# Designing a minibinder for an Amphi-Trp domain protein

The target is an Amphi-Trp domain-containing protein from Halobacteriales.

Target sequence: MADTTSASQTLSREDIAAELESLANELRNTESEVDVAVGNKSVTLSPDETVDYDIEVSEREPMIGDKRESISIEVSWKADE

Starting binder: PSPGKMRISVTRDDDDGWVTLTITLDAPDLGEELADALERLADSSGPPRTLRRALRTAARIARRRAS

The predicted pose of the binder on its target:
């Protein structure tokens, strides 16, 4: 069974940059748990020393409005139980 | 001009033990420069320090884009 915690925010470019920097700062600790802010929640993660890292770029063209670009960063690892 | 969206998602699969962190950026003006920079950094390795550098580079590019 899988549990998903997610949040979406409408942000300016500056606010997106600030959120990316905040996440990078949380990843400073290589041997500690990291707390990732998901909306108003905080999710505690313990990434492995090696993680799978993938970047995907896609594009949506709605019938009305400007073309939108999406960049998705996926990081995964196996947590031993 | 539409604002951007940022989605953060964490999925834990109890059966396989896999954890996935997903960060999605969606906006009309993100630009290929940001995507290219992130892809180049991702090709270098898999440790968390590499992801940290990628996120900082993306933040810097997002701030510097003048349009």
């Amino acid at each position: 069974m899988a549990d998903t915690t997610s949040a979406s925010q409408t942000l300016s470019r500056e606010d997106i940059a600030a959120e990316l920097e905040s996440l990078a700062n949380e990843l400073r600790n290589t041997e500690s748990e990291v707390d990732v802010a998901v909306g108003n929640k905080s999710v505690t993660l313990s990434p492995d020393e090696t993680v799978d890292y993938d970047i995907e770029v896609s594009e949506r063209e709605p019938m009305i409005g400007d073309k939108r670009e999406s960049i998705s960063i996926e990081v995964s690892w196996k947590a031993d139980e | 001009p539409s604002p951007g969206k940022m989605r953060i998602s964490v999925t834990r699969d109890d059966d396989d033990g896999w954890v996935t962190l997903t960060i999605t950026l969606d906006a009309p003006d993100l630009g290929e420069e940001l995507a290219d920079a992130l892809e180049r950094l991702a090709d270098s390795s898999g440790p968390p320090r590499t992801l940290r550098r990628a996120l900082r580079t993306a933040a810097r590019i997002a701030r510097r884009r003048a349009s």

All structures and binding outcomes here come from computed models of the complex, not from measurements.

## Step 1: D15K and L30I

In the binder's loops, D15 hydrogen-bonds to the backbone of target M1, and L30 rests against target E69 and I71. What do D15K and L30I do?

Result: Computed binding is about unchanged, and the starting design remains the baseline. Both new residues only graze the target, suggesting that the original contacts contribute little.

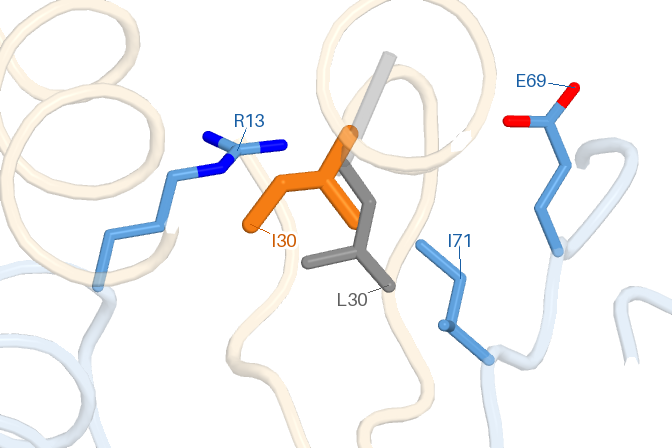
L30I beside target R13, E69 and I71, with the old side chain gray, the new one orange and target residues blue. In every panel, a dashed line is a polar contact in that particular model; a bond that most other predictions lack is treated as absent in the text.

## Step 2: I23Q and R65M

Binder I23, in the second strand, touches target L23 and pairs backbones with target I73. Binder R65, in the second helix, lies near the like-charged target R13. How do I23Q and R65M fare?

Result: The pair underperforms badly in silico. No reliable pose emerges, though burying a polar glutamine among hydrophobic residues is a plausible cause.

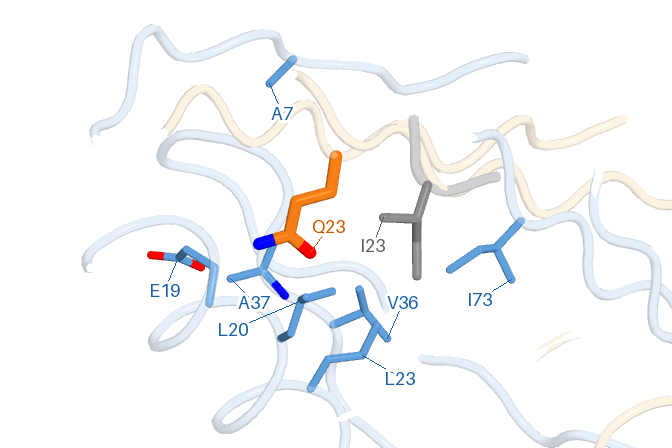
I23Q overlaid on the earlier pose, near target L20, L23, V36 and I73.

## Step 3: L25H and A27E

Further along the second strand, binder L25 and A27 make backbone hydrogen bonds to target I71 and E69. What follows from L25H and A27E?

Result: Computed binding goes down sharply, and the complex cannot be modelled with confidence. Histidine may be too polar beside target I71, or glutamate may repel target E69.

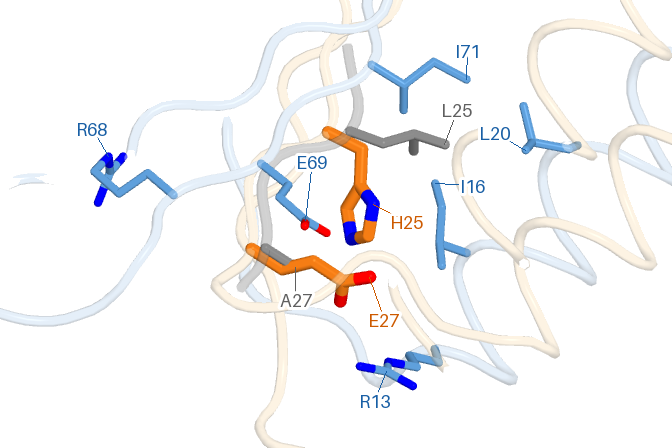
L25H and A27E with target I16, L20, E69 and I71.

## Step 4: E32L

Binder E32, in the first helix, has no consistent contact with the target. Does E32L matter?

Result: It is expected to make little difference. Leucine finds no lasting partner either, probably because this position lies outside the interface.

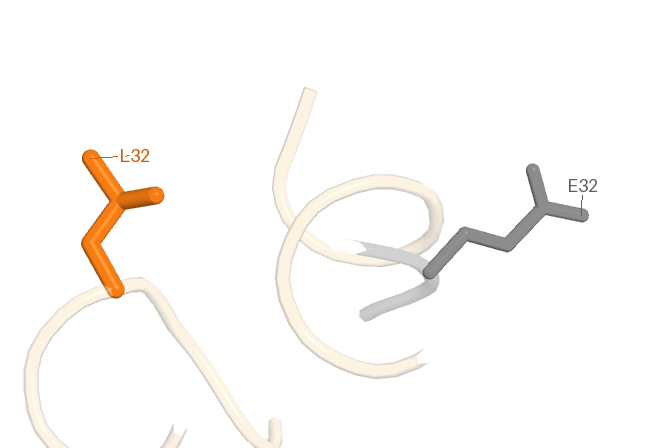
E32L, with the old binder overlaid on the new pose and no target residue close enough to draw.

## Step 5: I8L and P48F

Binder I8, in the first strand, pairs backbones with target A7, while binder loop residue P48 brushes target D48 and E49. What happens with I8L and P48F?

Result: The variant outperforms in silico and becomes the baseline. L8 keeps the pairing and meets target V36 and V38, while F48 settles against target L27, S32 and P47. Better hydrophobic packing at either site could explain the gain.

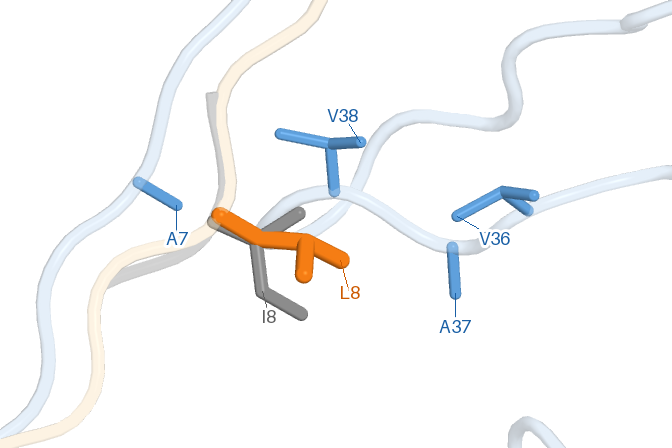
I8L with target A7, V36, A37 and V38.

## Step 6: T11Y and I23W

On the binder's strands, T11 hydrogen-bonds to target T4, and I23 pairs with target I73. What is the effect of T11Y and I23W?

Result: Together they are expected to hurt. Y11 trades its hydrogen bond for contact with target A2, and W23 presses against target L23 and I73. Binder L34 loses touch with target R13 and I16, hinting that tryptophan crowds the core.

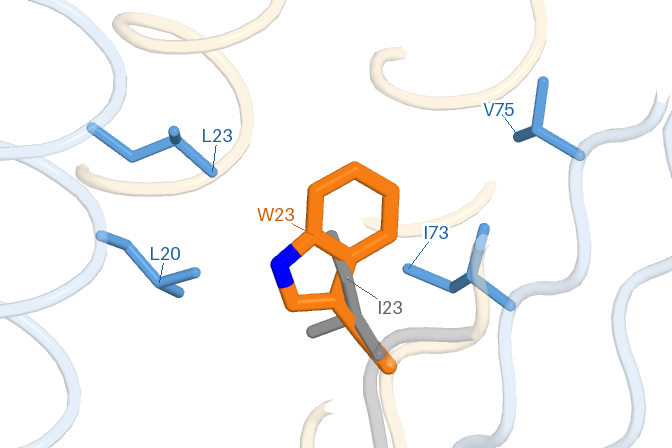
I23W among target L20, L23, I73 and V75.

## Step 7: D13V and T20M

Also on the binder's strands, D13 skims target M1 and A2, and T20 lies against target E74 and S76. How do D13V and T20M compare?

Result: This design is inferior by the score. The new residues keep the same partners, while binder L21, L25 and F48 each lose some packing. The local contacts do not explain why.

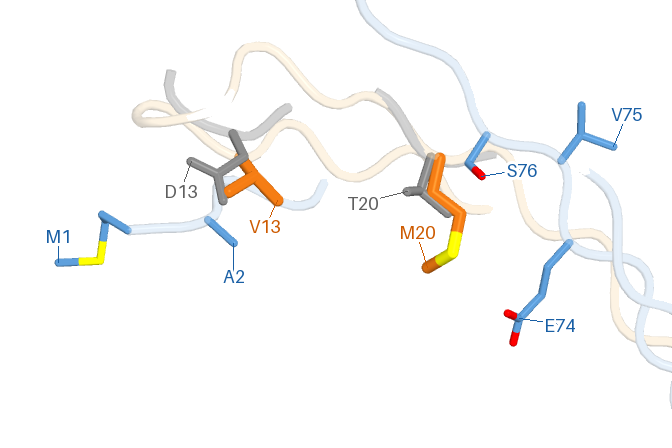
T20M and D13V with target M1, A2, E74 and S76.

## Step 8: S2Y and A27R

Near the binder's N-terminus, S2 scarcely reaches target R68, while binder A27 pairs with target E69. What comes of S2Y and A27R?

Result: Computed binding goes down. Y2 has no stable contact. R27 keeps the backbone pairing but sits against target R68, so charge repulsion may contribute.

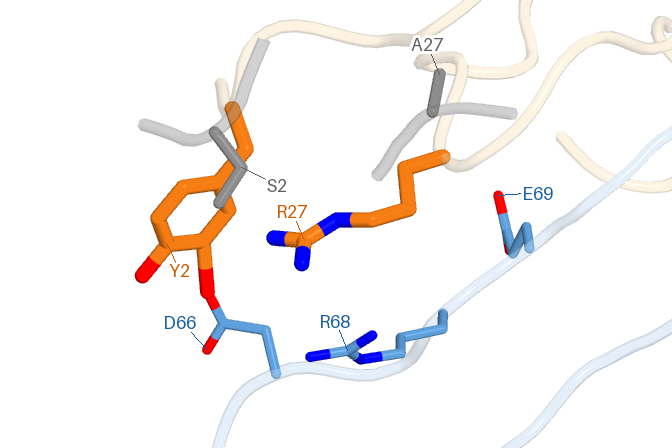
A27R and S2Y with target D66, R68 and E69.

## Step 9: G17M and A58F

Binder G17, in the second strand, pairs with target A79, and binder A58, in the second helix, touches target I73. What do G17M and A58F bring?

Result: The variant underperforms in silico. M17 reaches target E81, and F58 contacts target I55, V57, I71 and I73. Binder L21, T24 and L25 lose contacts, however, so the added bulk may disturb the second strand.

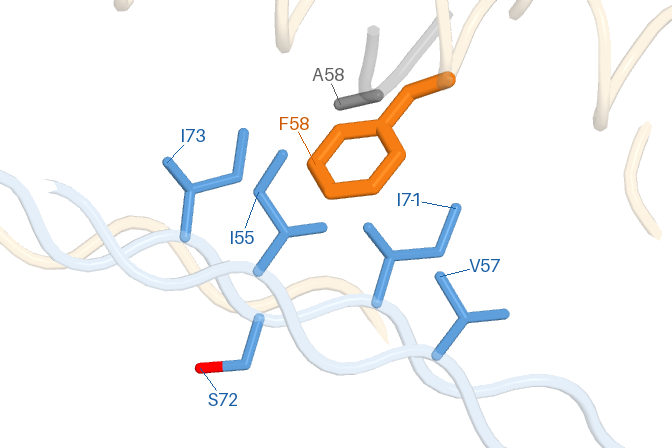
A58F against target I55, V57, I71 and I73.

## Step 10: S44D and A54T

In the binder's helices, S44 touches target A24 and hydrogen-bonds to target R28, while A54 meets target Y53. Do S44D and A54T change the prediction?

Result: They are expected to hurt, even though D44 forms a salt bridge with target R28 and T54 adds target I55. Binder L21 loses its packing against target L45, but the contacts offer no clear cause.

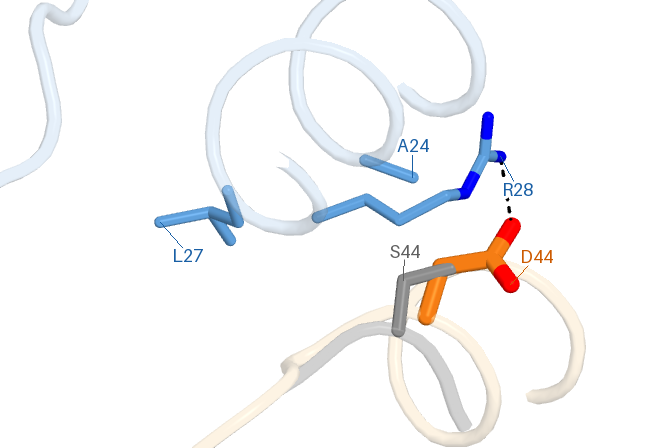
S44D beside target A24, L27 and R28.

## Step 11: T50G

Binder T50, early in the second helix, hydrogen-bonds to the backbone of target E49 and touches target T50, V51 and Y53. What does T50G do?

Result: Computed binding goes up greatly, and T50G joins the baseline. G50 bonds backbone to backbone with target E49, and binder L25 gains packing against target I16 and L20. Removing the side chain probably lets the binder seat more closely.

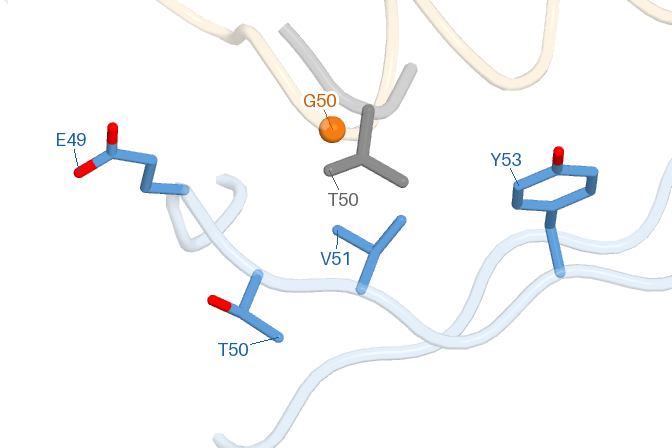
Binder T50G with target E49, T50, V51 and Y53.

## Step 12: P3R and D29E

In the binder's loops, P3 touches target T10 and bonds through its backbone to target R68. Binder D29 makes a salt bridge and a backbone hydrogen bond with target R13. How do P3R and D29E perform?

Result: The pair is superior by the score, and both substitutions are carried forward. R3 keeps proline's contacts, while E29 only grazes target R13 and E69. These contacts do not account for the gain.

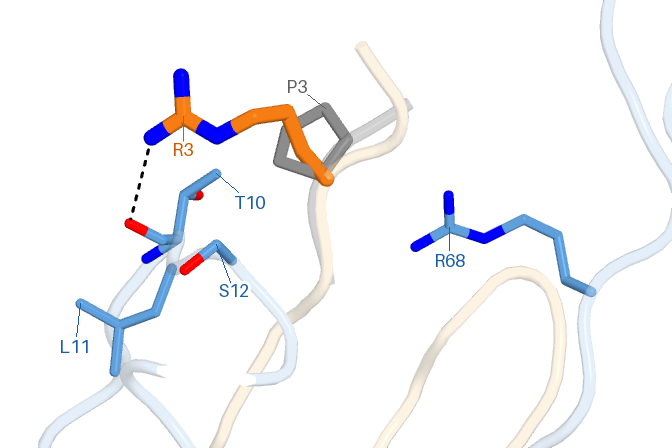
P3R near target T10, L11, S12 and R68.

## Step 13: G17Y and R65H

Binder G17 pairs with target A79. Binder R65 now touches target V57 and forms salt bridges with target E59 and E69. Where do G17Y and R65H lead?

Result: Computed binding stays about level, so the baseline stands. Y17 adds target E81, and H65 keeps target V57 without the salt bridges. Those bridges may be dispensable, or the two effects may cancel.

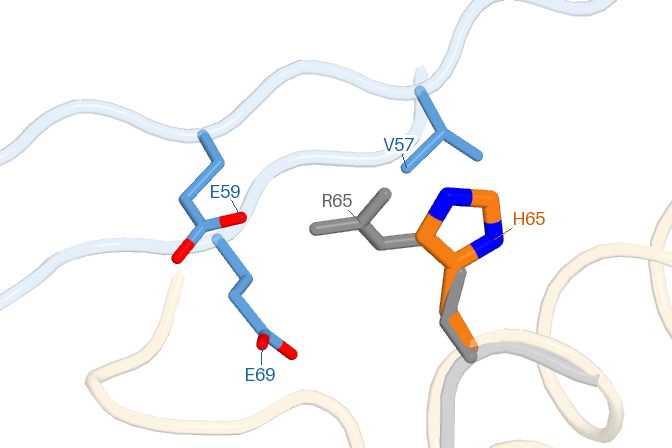
R65H with target V57, E59 and E69.

## Step 14: M6T and A37L

Binder M6, in the first strand, pairs with target Q9 and lies against target I16 and E19. Binder A37, in the first helix, faces target A17 and L20. What about M6T and A37L?

Result: The design is far inferior by the score. T6 loses target E19, while L37 keeps alanine's partners. Threonine may leave a gap, or leucine may wedge the helices apart; neither substitution is tested alone.

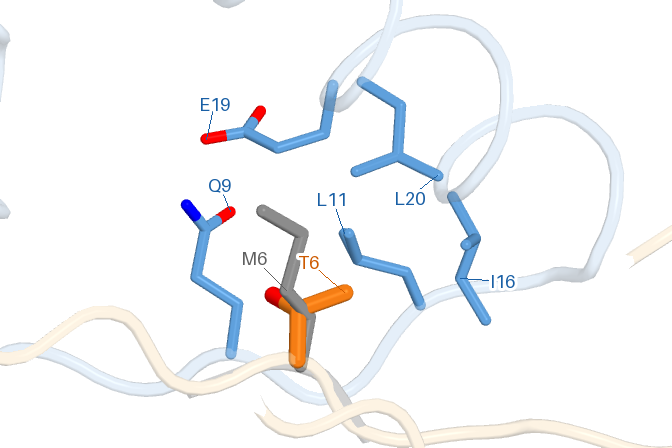
M6T among target Q9, L11, I16, E19 and L20.

## Step 15: L41F

Binder L41, in the first helix, nestles against target L23 and A24. How does L41F compare?

Result: Phenylalanine underperforms in silico, despite also reaching target L20 and L27. The rigid ring probably fits this space less well than leucine, a reminder that extra contacts need not mean a better fit.

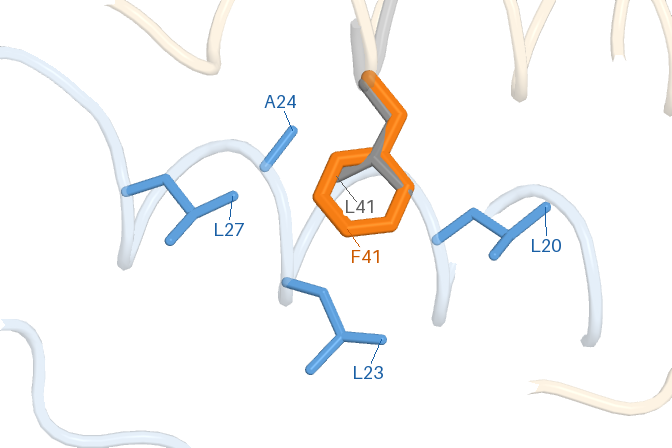
L41F against target L20, L23, A24 and L27.

## Step 16: P28D and S45Q

In the binder's loops, P28 lightly contacts target K67, R68 and E69, and S45 brushes target L27. What do P28D and S45Q change?

Result: They are expected to hurt considerably. D28 gains a salt bridge with target R13, Q45 stays marginal, and binder S44 loses its hydrogen bond to target R28. Losing proline's rigidity, or disturbing the loop after S44, may outweigh the new bridge.

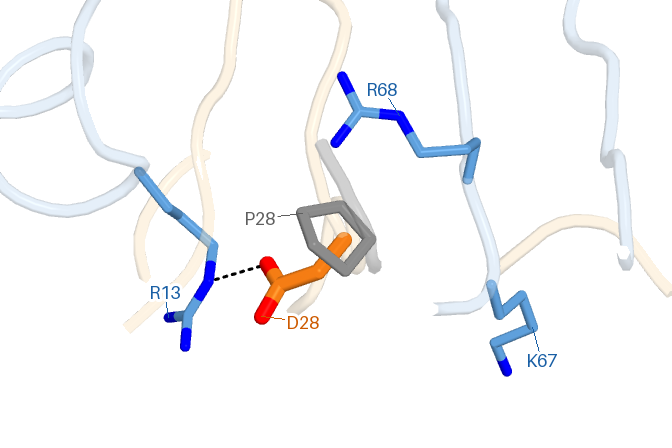
P28D with target R13, K67 and R68.

## What this target wants from a binder

The best design comes from step 12 and carries P3R, I8L, D29E, P48F and T50G. It far outperforms the start in silico, with a confidently predicted interface.

Final binder: PSRGKMRLSVTRDDDDGWVTLTITLDAPELGEELADALERLADSSGPFRGLRRALRTAARIARRRAS

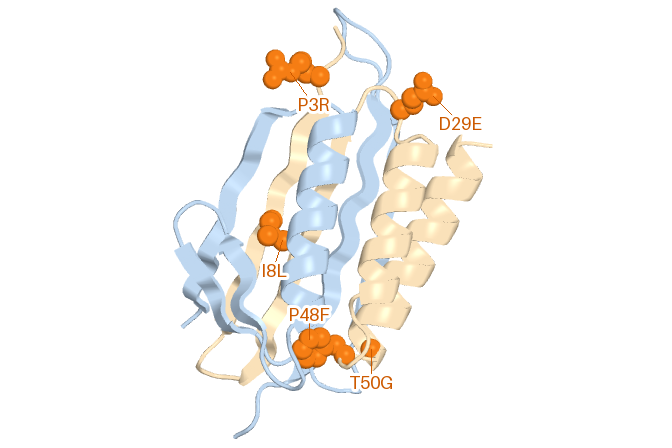
The final complex, with the target pale blue, the binder pale orange and the substituted side chains as orange spheres.

The predictions favor two binder strands that pair with the target's N-terminal and C-terminal strands, with hydrophobic side chains at binder positions 6, 8, 10, 19, 21, 23 and 25. The binder's helices cover the target's nonpolar surface using small A37, A54 and A58 alongside medium-sized L41. Glycine at binder position 50 is the clearest single gain. Binder L8 and F48 are favored as a pair, as are R3 and E29.

The predictions disfavor phenylalanine at binder position 41. Less certainly, because these substitutions come in pairs, they also disfavor polar residues at 6, 23 and 25, extra bulk at 23, 37 and 58, charge at 27, and replacing P28. Overall, they reward close backbone pairing and well-fitted hydrophobic side chains more than added salt bridges or sheer size.